# Designing a minibinder against a Lachnospiraceae N-acetyltransferase domain

Target sequence: MSVNLRKMTSKEYDVFYEYSINNHASELMKEMDISFEDALSQTEAEVQEMLPDGMNTKDNSLMVIEDIPGSRNVGSIWYLYEVTDGVQQIFLCDFVIDESERKKGYATEALSVMERNAIEYGCKVSVLFVAKENEPAQKLYAKCGYIFHREQDDGMYLKKKL

Starting binder sequence: RSRRIQFLFLLLRRLGVDVEDLDDDPDAIRRRFREFIRSGPISKRKSRMLDFVLEQLIQILERRQAERAR

Predicted starting complex, target first:
Amino acid sequence: MSVNLRKMTSKEYDVFYEYSINNHASELMKEMDISFEDALSQTEAEVQEMLPDGMNTKDNSLMVIEDIPGSRNVGSIWYLYEVTDGVQQIFLCDFVIDESERKKGYATEALSVMERNAIEYGCKVSVLFVAKENEPAQKLYAKCGYIFHREQDDGMYLKKKL
Amino acid sequence: RSRRIQFLFLLLRRLGVDVEDLDDDPDAIRRRFREFIRSGPISKRKSRMLDFVLEQLIQILERRQAERAR
Repeated sequence: MSVNLRKMTSKEYDVFYEYSINNHASELMKEMDISFEDALSQTEAEVQEMLPDGMNTKDNSLMVIEDIPGSRNVGSIWYLYEVTDGVQQIFLCDFVIDESERKKGYATEALSVMERNAIEYGCKVSVLFVAKENEPAQKLYAKCGYIFHREQDDGMYLKKKL
Repeated sequence: RSRRIQFLFLLLRRLGVDVEDLDDDPDAIRRRFREFIRSGPISKRKSRMLDFVLEQLIQILERRQAERAR
């Protein structure tokens, strides 16, 4: 089984964007005791700061995960390229396999493609953050060669040398 | 819940804050923000965004600490 990583189209990014601002607004409203309208305005500003050019934002890869040969969308992955302490690396920002497509090996294959792209870019390390409560993701990352780096808040940073 | 804090840390990375060394202690976070603001020119828009993010992050962390202490 193989997957391809394809850049989001503008329409796909719009769906991602609307989903992101609404979900974060709902959480912000609960955390800060503000109206949903104000929370939505704030989370929209946050996403615009993070991704000022949408799916074309420099050093950000906002990708659809496609099953080969069918070119069927099975999820999405967002990672960014950065330099930390002189080391070129990627940081995995978001990674989702559609619920109906899980436990078929797509997650492992998508990470493999991301890592190959990172190596071709010149990256030496892949970094991610995972919540302590997210045991399935922790097991996946361990299987893929990610190792513990440091604890922070209710989760941990994992790293993989590429 | 963890997702919101993770998102705020991604935003802080984008804004240029070194987030991997951040403690979940509110006073340590305030010190890191002061250090970042002093380290270079920050636009007025970016400074306002950082102030709100700091307030938001501290309120979330303080609430979590209160919940754990129960």

The target is an N-acetyltransferase domain-containing protein from Lachnospiraceae. Its site combines acidic helical surfaces (E27, E31, E46, E49), nonpolar side chains (M50, L80, F91, C93) and a loop bearing D153 and D154. The 70-residue binder meets it mainly through helices 1 and 3.

All structures and binding changes here are computed, not measured. Each variant is compared with the parent sequence, the best design up to that point.

## R1S

Problem: Binder R1, just ahead of helix 1, grazes target E27 and E31. What does serine do here?

Solution: Predicted affinity is higher, and R1S is kept. S1 hydrogen-bonds to target E27, while binder R4, L10 and E20 gain contacts with target H24, L80 and R150, respectively. A short polar side chain may suit this edge better.

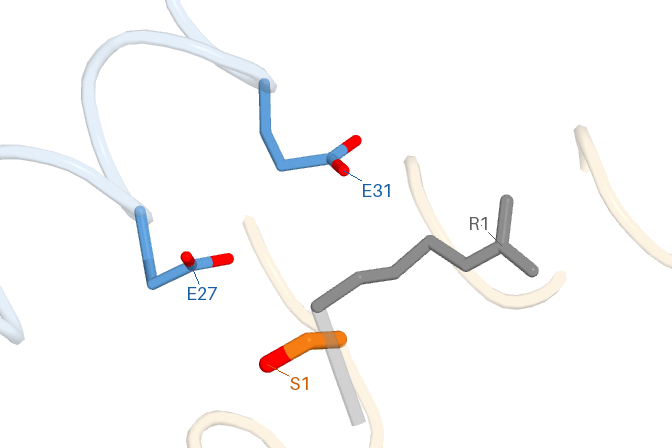
R1S near target E27 and E31, with the old side chain gray, the new one orange and target residues blue. In every panel, a dashed line is a polar contact in that particular model; a bond that most other predictions lack is treated as absent in the text.

## L11V/R63K

Problem: Binder L11 in helix 1 packs against target E46, E49 and M50, and R63 in helix 3 forms a salt bridge with target E31. Can valine and lysine substitute?

Solution: The calculation disfavors the pair. V11 misses target E49, and K63 trades the salt bridge for a hydrogen bond to the backbone of target K30. Either change could be responsible.

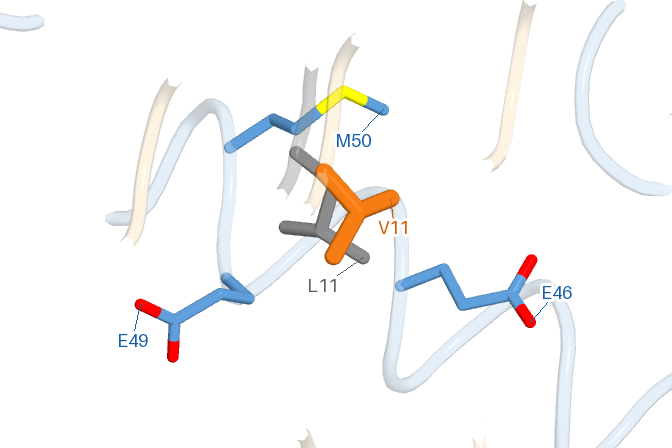
L11V beside target E46, E49 and M50.

## L10A/L11V

Problem: Binder L10 rests against target M50, L80, F91 and C93, and L11 against E46, E49 and M50. What if both shrink?

Solution: The predicted loss is large. A10 touches only target M50, and V11 again misses E49. Alanine probably leaves the nonpolar patch underfilled, although it is not tested alone.

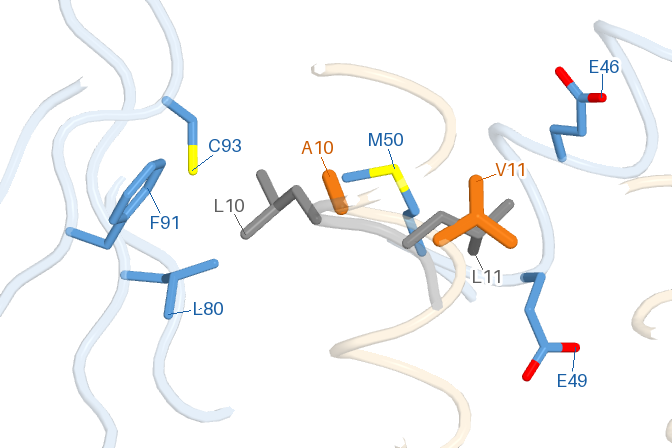
L10A/L11V with target E46, E49, M50, L80, F91 and C93.

## M49L

Problem: In helix 3, binder M49 lies along target Q42, A45, E46 and E49, with a backbone hydrogen bond to Q42. How does leucine compare?

Solution: Predicted affinity is lower. L49 retains only target E46 and E49, suggesting that unbranched methionine follows this surface better.

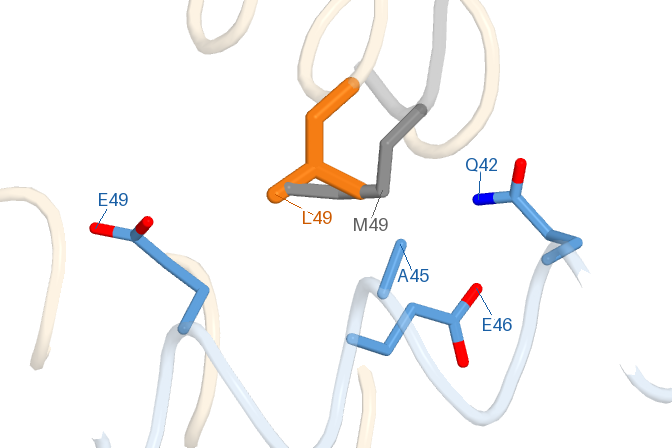
M49L beside target Q42, A45, E46 and E49.

## I5E/D23M

Problem: Binder I5 in helix 1 brushes target D153. Loop residue D23 contacts target Q152 and hydrogen-bonds to the D153 backbone. What follows from glutamate at 5 and methionine at 23?

Solution: This is a predicted gain, and both changes join the parent sequence. The local contacts do not explain it: E5 sits near the like charge of target D153, and M23 has no stable partner. A new hydrogen bond from binder Q6 to target Y157 may contribute, but neither change can be credited alone.

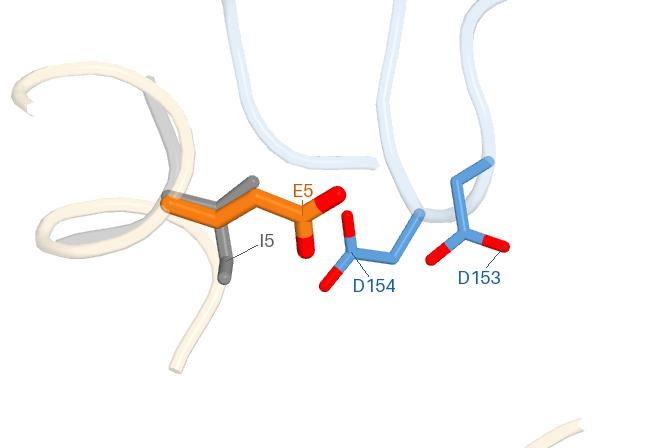
I5E near target D153 and D154.

## M49E/V53L

Problem: Binder M49 covers target A45, E46 and E49, while V53, a turn further along, skims target Q42 and E46. How do glutamate and leucine fare?

Solution: The pair is predicted to be strongly deleterious. E49 of the binder keeps the backbone bond to target Q42 but loses the packing, and L53 remains marginal. An acid facing two glutamates is a plausible cause, though V53L may contribute.

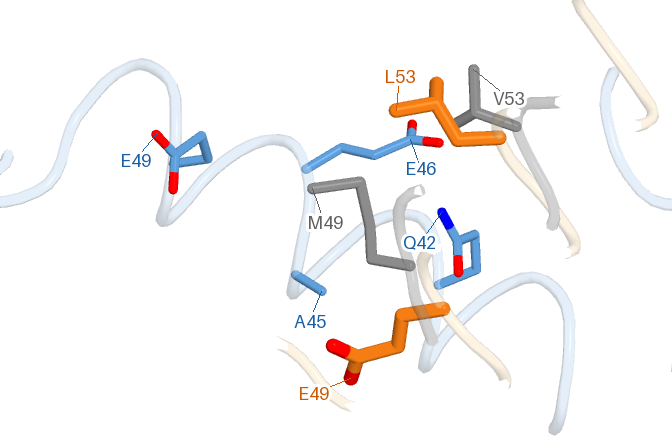
M49E/V53L with target Q42, A45, E46 and E49.

## L11V

Problem: Binder L11 contacts target E46, E49 and M50. What does valine do on its own?

Solution: Predicted affinity falls, so L11 stays. V11 keeps all three partners, but binder L10 and R14 lose target L80. The shorter, beta-branched residue may fill the space less well or be less comfortable in a helix.

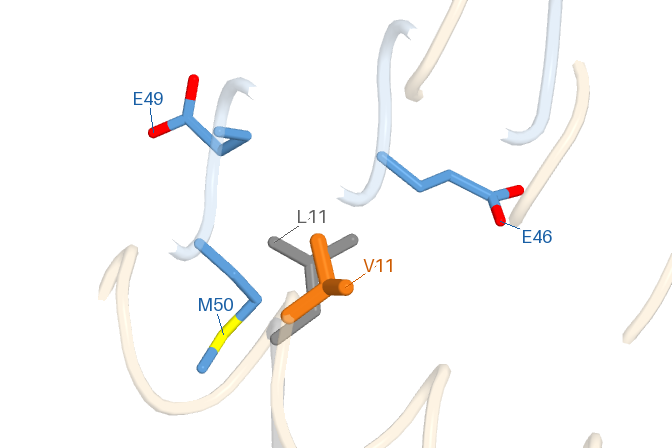
L11V against target E46, E49 and M50.

## Q59V

Problem: Binder Q59 in helix 3 leans on target M32. Does a nonpolar replacement matter?

Solution: The change is predicted to be neutral and is not kept. V59 also touches target M32, so the amide seems dispensable.

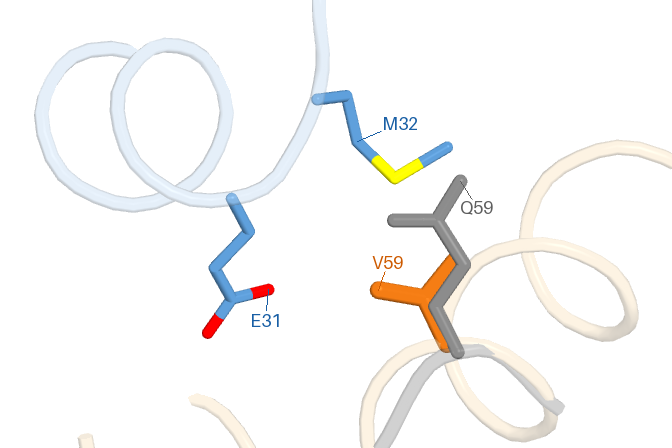
Q59V near target E31 and M32.

## V53K

Problem: Binder V53 has only glancing contact with target Q42 and E46. What does a positive charge bring?

Solution: The calculation strongly disfavors it. K53 forms a salt bridge with target E82, but the binder shifts, and its Q6, F7 and L10 lose target Y157, V47 and M50, respectively. The new charge pair apparently cannot repay that disruption.

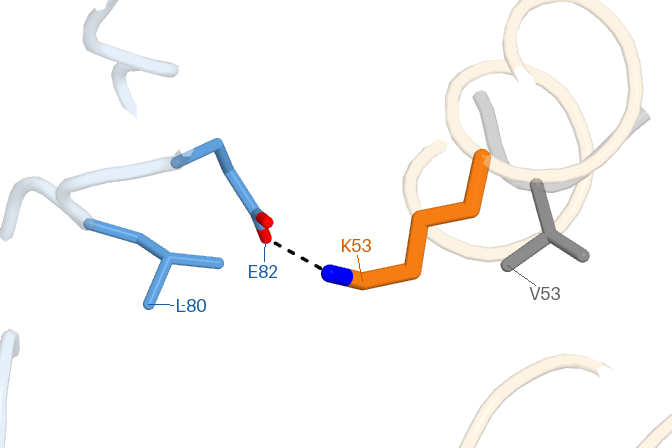
V53K with target L80 and E82, the old binder overlaid on the new pose.

## R4N

Problem: Binder R4 in helix 1 hydrogen-bonds to target H24, packs against E27 and forms a salt bridge with E46. Can asparagine serve?

Solution: Predicted affinity is far lower. The binder adopts a different pose, with N4 hydrogen-bonded to target E82. Arginine's reach and charge probably help orient the helix.

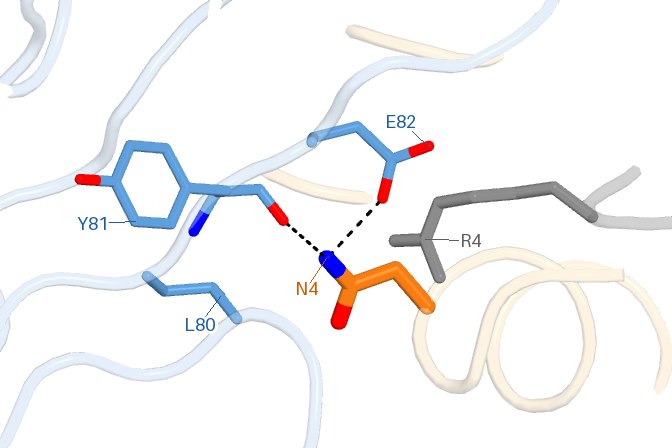
R4N with target L80, Y81 and E82, the old binder overlaid on the new pose.

## F52A

Problem: Binder F52 in helix 3 spans target L28, M32, I34 and Q42. What happens without its ring?

Solution: Predicted affinity hardly moves, and the parent sequence stands. A52 touches only target Q42, so the ring appears to contribute less than its contacts suggest.

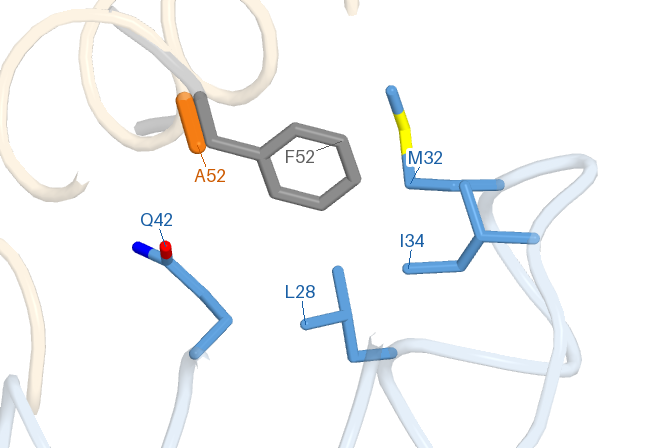
F52A with target L28, M32, I34 and Q42.

## S2L/R48Q

Problem: Binder S2 in helix 1 touches target D154, and R48 in helix 3 grazes target Q42. What do leucine and glutamine offer?

Solution: The calculation finds little difference, and neither change is kept. L2 packs against target F91 and C93 and makes a backbone hydrogen bond with C93, while Q48 stays peripheral. New contacts need not bring a predicted gain.

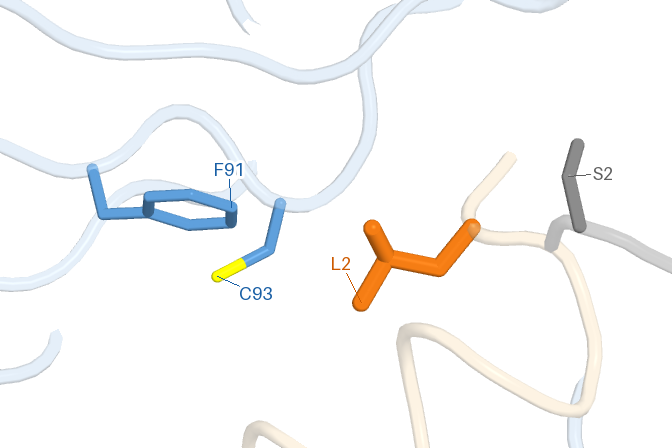
S2L with target F91 and C93, the old binder overlaid on the new pose.

## E20D/R45Q

Problem: Binder loop residue E20 forms a salt bridge with target R150, touches Q152 and hydrogen-bonds to Y157. Binder R45 in helix 3 touches target A45 and hydrogen-bonds to Q48. How do shorter side chains compare?

Solution: The result is a predicted loss. D20 keeps only the salt bridge, and Q45 has no lasting contact. Reach may matter at either position or both.

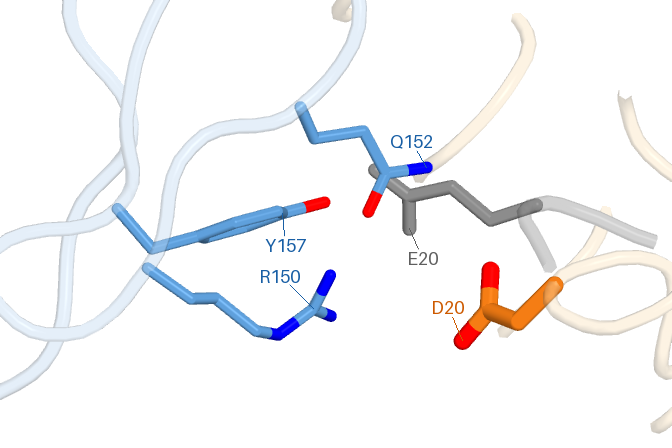
E20D with target R150, Q152 and Y157.

## L10M

Problem: Binder L10 sits among target M50, L80, F91 and C93. How does methionine fit?

Solution: It is predicted to be neutral, and L10 remains. M10 loses target M50 and L80 but holds F91 and C93. Alanine reaches neither of these two, so enough nonpolar bulk may matter more than exact shape.

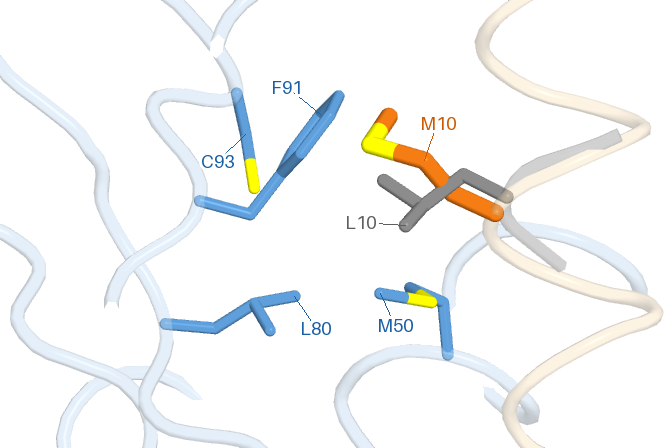
L10M among target M50, L80, F91 and C93.

## L8N/M49N

Problem: Binder L8 in helix 1 scarcely meets target E46, while M49 lies across target A45, E46 and E49. What do two asparagines do?

Solution: The predicted loss is large, and the binder cannot be placed reliably, leaving no contacts to interpret. Asparagine is polar and a poor helix former, so either change could weaken packing or the fold.

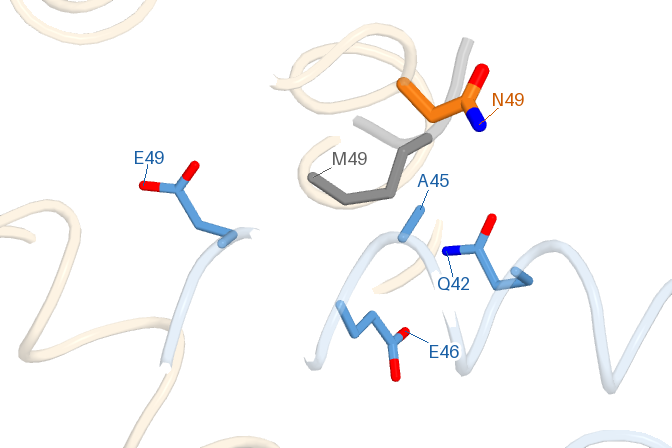
M49N with target Q42, A45, E46 and E49.

## E5R/M49R

Problem: Binder E5 lies near target D153, and M49 packs beside target E46 and E49. How do two arginines fare among these acids?

Solution: Predicted affinity drops sharply. R5 forms salt bridges with target D153 and D154, but R49 contacts only target Q42, and binder Q6 loses its bond to target Y157. Lost methionine packing would fit every variant at position 49, though this pair does not isolate it.

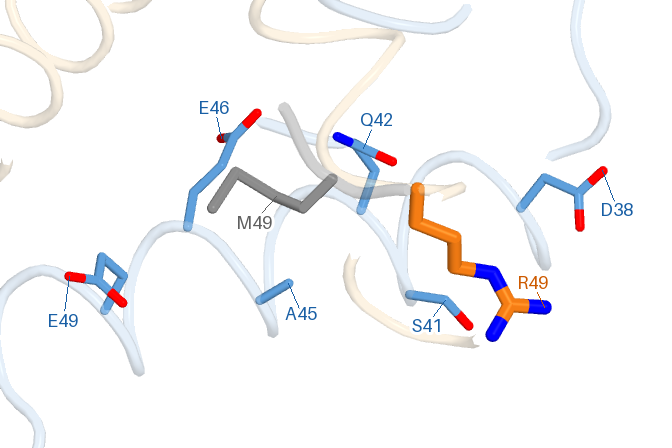
M49R with target D38, S41, Q42, A45, E46 and E49.

## The resulting design

The best design is R1S/I5E/D23M. The calculation favors it by a wide margin over the start and models its interface with confidence.

Final binder sequence: SSRREQFLFLLLRRLGVDVEDLMDDPDAIRRRFREFIRSGPISKRKSRMLDFVLEQLIQILERRQAERAR

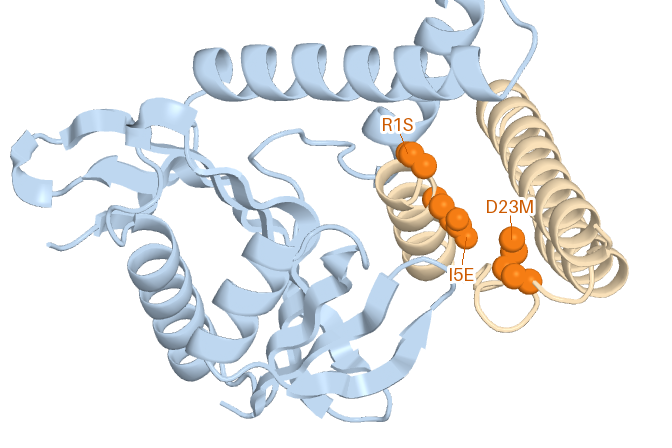
The final complex, with the target pale blue, the binder pale orange and side chains that differ from the start as orange spheres.

## What this target wants

In helix 1, the predictions favor a long, basic R4 reaching target H24, E27 and E46, leucine or methionine at 10 against target F91 and C93, and leucine over valine at 11. Binder F7 packs against target V47 and M50 but is never varied. Serine is favored over arginine at 1, and I5E/D23M is favored as a pair.

In helix 3, the calculation prefers flexible, nonpolar M49 across target A45, E46 and E49. It also prefers binder E20 and R45, tested together, to shorter replacements, while tolerating smaller side chains at 52 and 59.

The predictions argue against shrinking positions 4, 10 and 11, replacing M49, or placing lysine at 53. Although the site is acidic, the variants that add positive charge make new salt bridges yet have much lower predicted affinity, so preserving the pose and packing appears to matter more.